Client: The target is a DUF2917 domain-containing protein from Variovorax: MKPNDLPHDVVTVLRQPRRIEPTRETVCVFCLNGTAWITIEGQLDDVILVAGDFHCVQPNQKALLAGMPQCRVLVDAGGSAETGVRG

The starting nanobody, numbered sequentially along its chain, is: EVQLVESGGGLVQAGGSLRLSCAASGFTDDIIAMTWYRQAPGKEREWVAAITKRGRILYADSVKGRFTISRDNSKNTVYLQMNSLKPEDTAVYYCNVKTESPSGRQYDYWGQGTQVTVSS

Here is the predicted structure of the unmutated complex.
Amino acid sequence: MKPNDLPHDVVTVLRQPRRIEPTRETVCVFCLNGTAWITIEGQLDDVILVAGDFHCVQPNQKALLAGMPQCRVLVDAGGSAETGVRG
Amino acid sequence: EVQLVESGGGLVQAGGSLRLSCAASGFTDDIIAMTWYRQAPGKEREWVAAITKRGRILYADSVKGRFTISRDNSKNTVYLQMNSLKPEDTAVYYCNVKTESPSGRQYDYWGQGTQVTVSS
């Protein structure tokens, strides 16, 4: 049910990249302030979020999140919204 | 065809309440978030409150504890209950829907906006 301890809260991220822990569930990042930079292993293009932007990382993808130079984001490591339909 | 229909704005005294509604229809891509933004004269548009596809709720610091976002999934309608209104809340409030295509591209859809004016 809660395989990771990622905060379900708003977090401030600076230039130092933080790992978005991979889970069996989609993890969505909502940028509240600043500029967020997301890199996903295996994907060529980076994702840039400004305030109000939202991006979802697929299950088991390895992703890094950093501020440019800082961001305030919600990391939504949500539960069972996709119960069995896609998995 | 995509439509966002906002309602509920108006003039209210400081300390009063208003409830905004945004009815969304015609979406075929996955809706990943429904969000309220606002823009006051001479300021950049700012997010106010959001509810995600998974039901996660968040608020801007300036409205936390005073505003409540909720969603009626059966009608794709989002509400913003605004209590303890302050003159600083005066703005045009916009409903925003974010979608994601199967290829992973994200799109934003905006309503026309509804005016909220809080007099002192």

Consultant: All structures and binding effects here are computed predictions, not laboratory measurements.

Client: What do T52S and R56Y do in the binder's CDR2?

Consultant: Predicted binding is much weaker. In the starting design, binder T52 hydrogen-bonds to target D76, and binder R56 to the side chain and backbone of target H8. The mutant has no reliable modelled pose, so its contacts are unknown and neither mutation can be singled out. The starting design remains the template, the best design so far, on which further mutations are made.

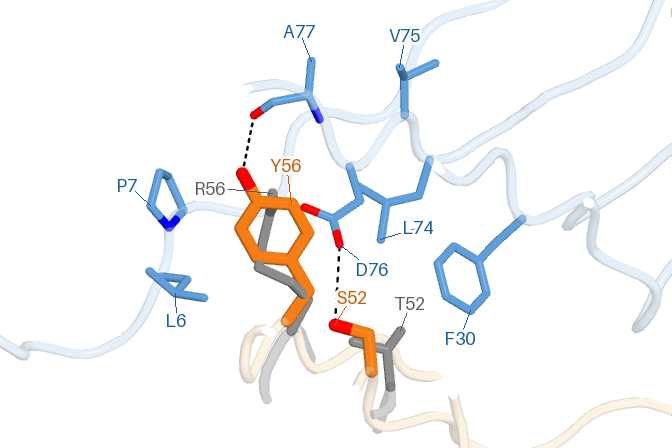
T52S and R56Y near target F30, L74 and D76, with old side chains in gray, new ones in orange and target residues in blue. In every panel, a dashed line is a polar contact in that particular model; the description keeps to bonds found in a majority of the models.

Client: How about T52V with R54H?

Consultant: This pair is predicted to stabilize the complex, and the design becomes the template. Binder V52 gives up the hydrogen bond to target D76 and rests against target F30 and F54. Binder H54 keeps the arginine's contact with target G78 and adds a hydrogen bond to its backbone. Valine replaces threonine's hydroxyl with a methyl, which plausibly suits those aromatic rings, though either mutation could supply the gain.

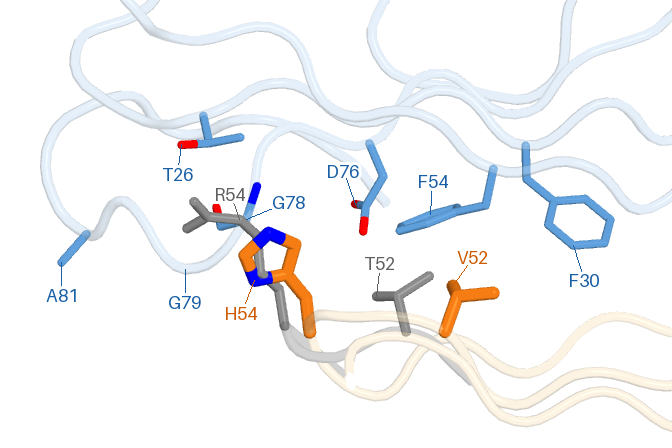
T52V and R54H, with target F30, F54, D76 and G78.

Client: What happens with A50V, in the same loop?

Consultant: Predicted binding is weaker, so the template keeps A50. That alanine touches target F30, whereas valine finds no lasting contact. Binder W47 and H54 also lose their hydrogen bonds to the backbones of target L32 and G78, and binder Y37 no longer lies against target G52. A branched side chain may be too bulky here.

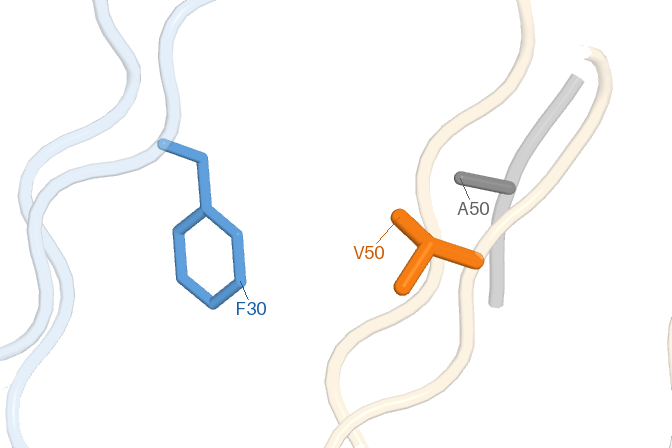
A50V beside target F30.

Client: And I32N, in CDR1?

Consultant: Predicted binding is essentially unchanged, and the mutation is not carried forward. Asparagine touches target F54 as isoleucine does, while binder H54 loses its hydrogen bond to the backbone of target G78. A polar side chain of similar size seems tolerated without offering any advantage.

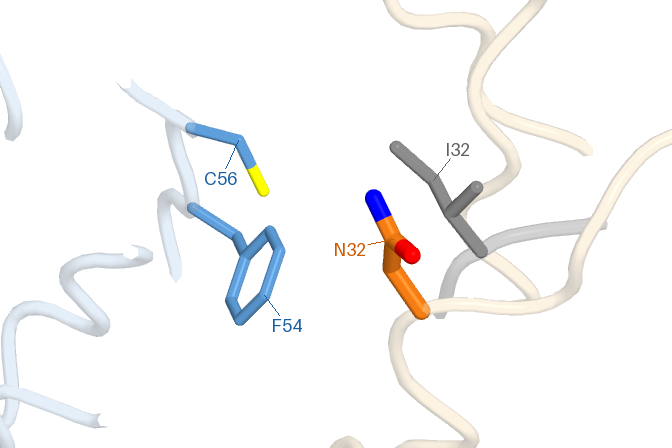
I32N, with target F54 and C56.

Client: What comes of combining R56N and L58W in CDR2?

Consultant: They are predicted to destabilize the complex, so the template stands. There, binder R56 forms a salt bridge with target D9 and touches L74; asparagine instead meets target H8 and hydrogen-bonds to D76. Binder L58 sits among target F30, L32 and L74, but tryptophan misses F30. Binder A33 picks up that ring, while binder W47 loses target A51 and its hydrogen bond to the target L32 backbone. The large indole may fit this hydrophobic patch poorly, but its effect is not isolated.

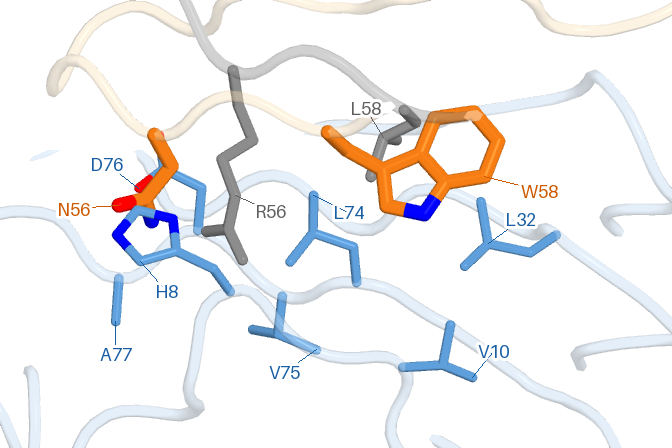
R56N and L58W, with target H8, L32, L74 and D76.

Client: What about L58H alone?

Consultant: Predicted binding is far weaker, and L58 stays. No dependable pose emerges to compare with leucine's contacts at target F30, L32 and L74. Since this is a single mutation, the loss belongs to position 58. A flat, polar imidazole is probably a poor partner for these nonpolar side chains on the target's strands.

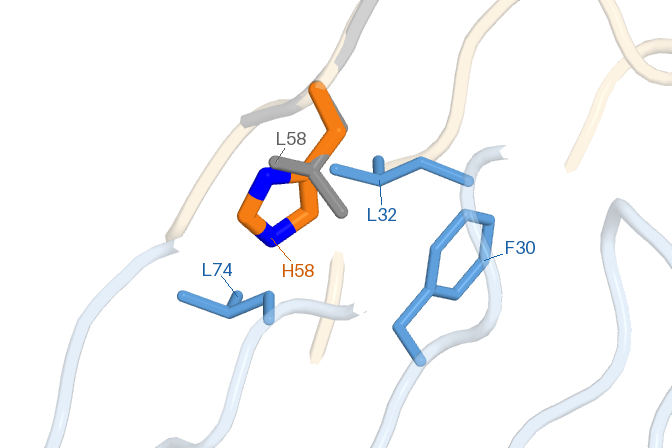
L58H laid onto the template's pose, beside target F30, L32 and L74.

Client: Suppose R56K is paired with K98L, in CDR3?

Consultant: That design is predicted to destabilize the complex greatly and is set aside. In the template, binder R56 pairs with target D9, and binder K98 lies along target D53 and F54. The mutant cannot be placed with confidence. Position 56 keeps its charge, whereas leucine removes a positive charge beside acidic D53, a possible but unproven cause.

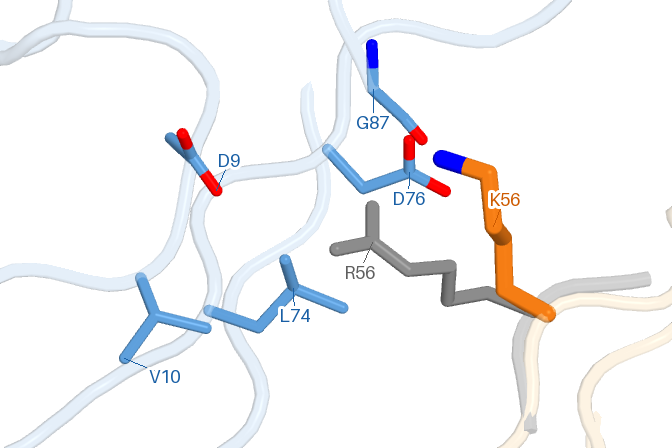
R56K laid onto the template's pose, near target D9, L74 and D76.

Client: How do H54Y and K98S fare?

Consultant: Much weaker binding is predicted, leaving the template as it is. The mutations remove the histidine that hydrogen-bonds to the target G78 backbone and the lysine that reaches target D53 and F54, and no trustworthy pose shows what replaces them. Both designs lacking K98 do badly, which hints that it matters, but each carries another mutation.

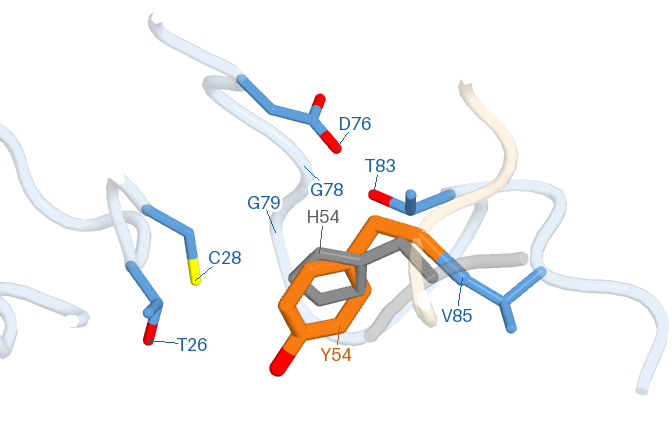
H54Y, with target D76, G78 and G79.

Client: What does I32Y do together with R56N?

Consultant: Predicted binding is much stronger, and both mutations enter the template. Binder Y32 keeps the contact with target F54 and extends to C28. Binder N56 stays against target L74 without the salt bridge to D9. The pose shifts and CDR3 engages: binder E100 meets target C56, and binder Q106 touches target F54 and hydrogen-bonds to its backbone. In exchange, binder Y37 stops resting on target G52, and binder W47 loses its hydrogen bond to the target L32 backbone. A broad ring may cover this hydrophobic surface better than isoleucine, though the gain belongs to the pair.

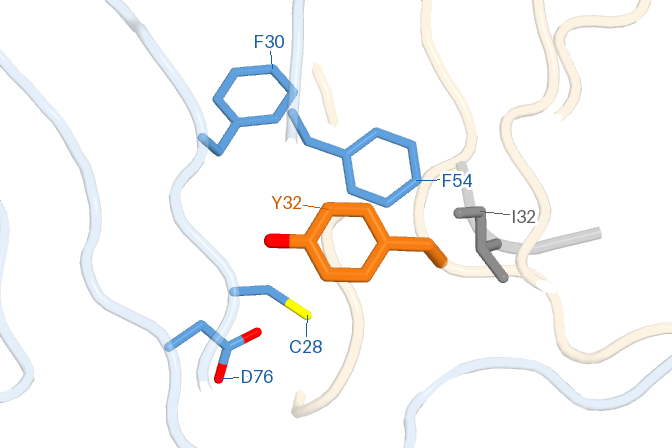
I32Y, with target C28, F30, F54 and D76.

Client: And Q106W, in CDR3?

Consultant: It is predicted to destabilize the complex severely, so Q106 stays. The glutamine hydrogen-bonds to target H55 and to the backbones of target F54 and C56. Tryptophan retains only the nonpolar contact with F54, and binder E100 loses target C56. The exposed backbone of this strand apparently suits an amide, which can both donate and accept hydrogen bonds.

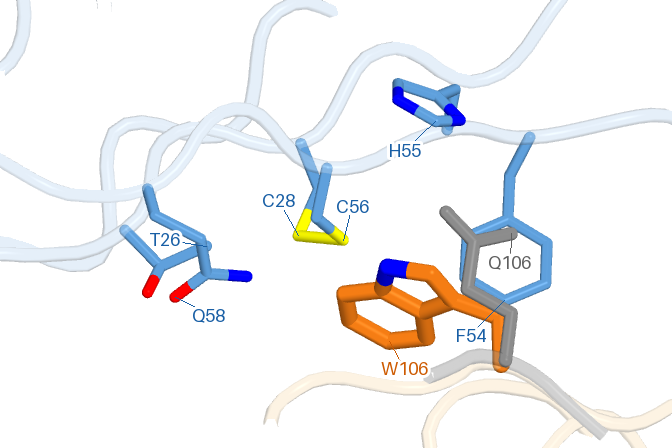
Q106W, with target F54, H55 and C56.

Client: What about D29E in CDR1 with K53E in CDR2?

Consultant: Predicted binding is weaker, and neither is kept. Binder position 29 has no persistent target contact with either side chain. Binder K53 only grazes target D76, but glutamate puts a negative charge near that aspartate, and the pose shifts. Repulsion is a reasonable explanation, although D29E cannot be excluded.

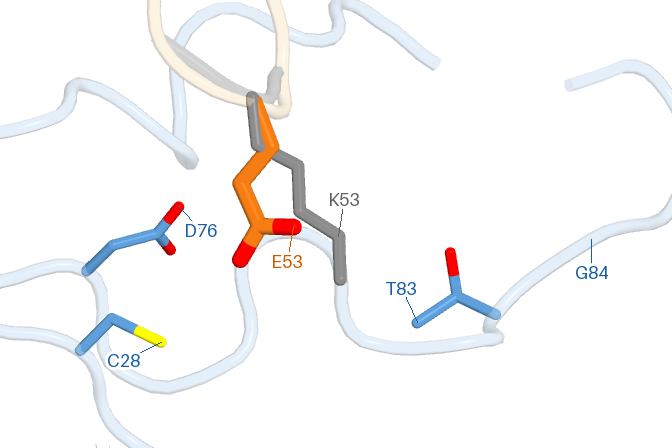
K53E, with target C28 and D76.

Client: How does V52S behave alongside G104R in CDR3?

Consultant: The design has far weaker predicted binding, so the template holds. Binder V52 nestles against target F30 and L74, whereas serine hydrogen-bonds to D76. Binder G104 just brushes target Q58, while arginine hydrogen-bonds to it and to T26. In the shifted pose, binder Y32 gains target C56 and binder N56 bonds to target D76, but binder Q106 loses its hydrogen bonds to target H55 and the F54 backbone. The new polar contacts seem not to repay the hydrophobic contact and strand bonds they displace.

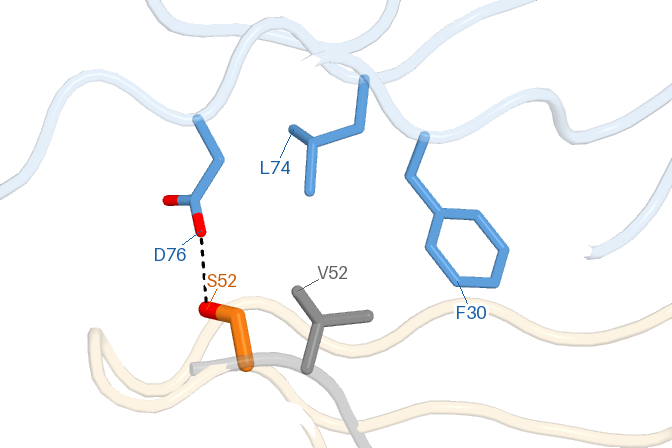
V52S, with target F30, L74 and D76.

Client: What follows from Y32S and L58S?

Consultant: They are predicted to destabilize the complex sharply and are dropped. In the template, binder Y32 covers target C28 and F54, and binder L58 covers target F30, L32 and L74. The mutant yields no convincing pose. Small, polar serines would presumably leave both hydrophobic patches poorly covered.

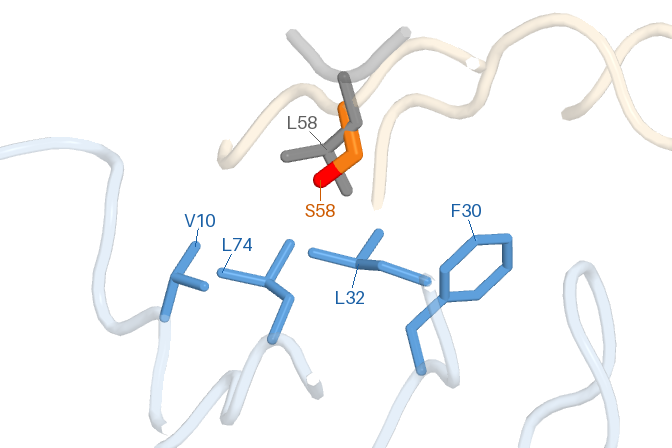
L58S, with target V10, F30, L32 and L74.

Client: And Y32K with H54Y?

Consultant: Predicted binding is much weaker, and the template is unchanged. Binder K32 still reaches target C28 and F54. Binder Y54 still touches target G78 but lacks the hydrogen bond to target D76 that histidine makes in this template. The pose moves, bringing binder Y37 against target G52 and binder Q106 against target H55. The cost may come from a charge on a nonpolar surface, the missing hydrogen bond, or both.

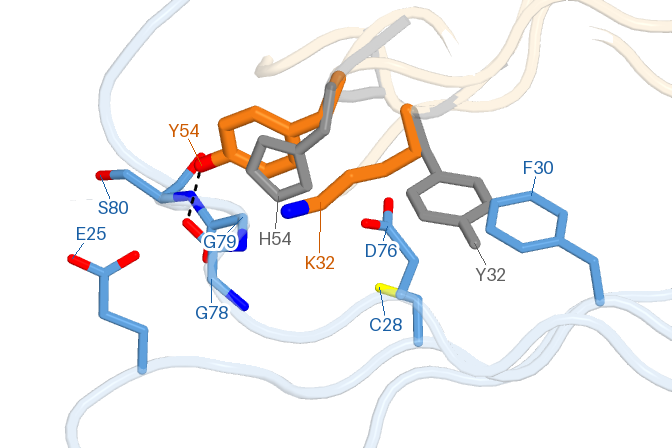
Y32K and H54Y, with the old binder laid onto the new pose, near target C28, F30, D76 and G78.

Client: What does E100P do in CDR3?

Consultant: It is predicted to stabilize the complex and joins the template. Glutamate touches target C56 and hydrogen-bonds to Q58, whereas proline leans on target F54. As the pose shifts, the backbone of binder G104 hydrogen-bonds to target H55 and the C56 backbone, partners that binder Q106 gives up. Binder R105 also settles against target H55. Proline restricts the backbone and may hold the loop in a shape that matches this strand.

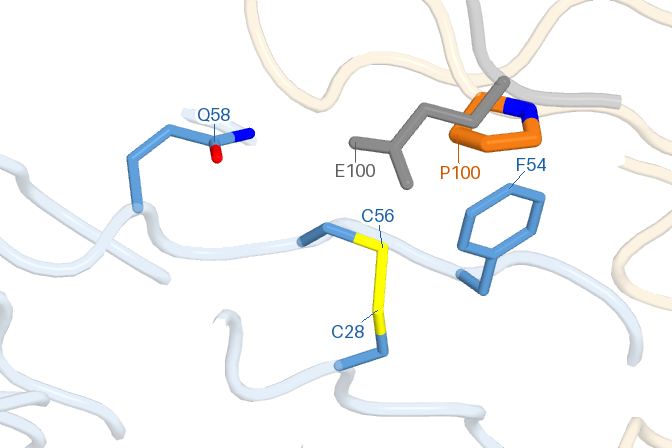
E100P, with target F54, C56 and Q58.

Client: How about Y32F with L58I?

Consultant: Predicted binding is far weaker, so neither is adopted. Phenylalanine touches target C28, F30 and F54, just as tyrosine does in the template. Isoleucine keeps target F30 and L74 but loses L32, and the salt bridge between binder D61 and target R72 disappears. The altered branching or the missing hydroxyl could matter, but the contacts do not fully explain so large a loss.

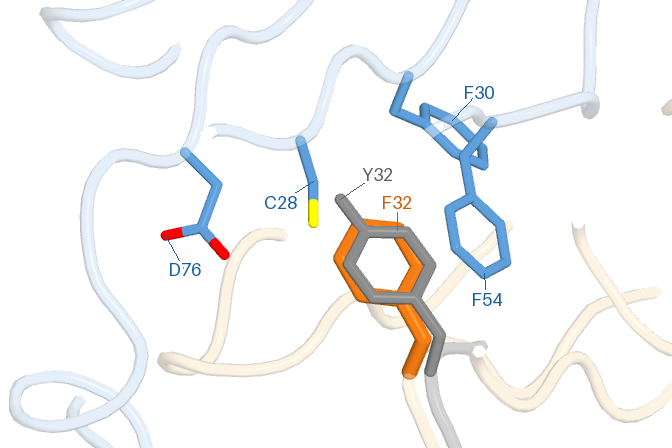
Y32F, with target C28, F30, F54 and D76.

Client: Which design is best overall?

Consultant: The one carrying I32Y, T52V, R54H, R56N and E100P, with predicted binding much stronger than at the start. Its sequence is: EVQLVESGGGLVQAGGSLRLSCAASGFTDDIYAMTWYRQAPGKEREWVAAIVKHGNILYADSVKGRFTISRDNSKNTVYLQMNSLKPEDTAVYYCNVKTPSPSGRQYDYWGQGTQVTVSS

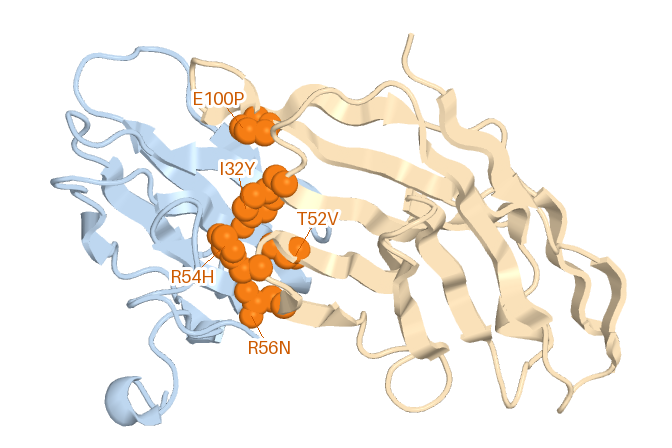
The whole final complex, with the target in pale blue, the binder in pale orange and side chains that differ from the start as orange spheres.

Client: So what does this target want from a binder?

Consultant: The predictions favor closely fitted cover for the hydrophobic strand surface of target C28, F30, L32, F54 and L74. The binder supplies it with tyrosine at 32, framework W47, a small alanine at 50, valine at 52 and leucine at 58.

Around that surface, they favor polar partners. Binder Y37 and K98 hydrogen-bond to the target G52 backbone, binder H54 reaches the backbone of target G79, and binder D61 pairs with target R72. In CDR3, proline at 100 appears to help binder G104 and the Q106 amide bond along the target strand from D53 to C56.

Single mutations argue against valine at binder position 50, histidine at 58 and tryptophan at 106. Less certainly, paired mutations argue against serine at 52, a negative charge at 53, tyrosine at 54, and replacing Y32, L58 or K98. Even conservative swaps can weaken predicted binding, so side-chain shape appears to matter as well as hydrophobicity.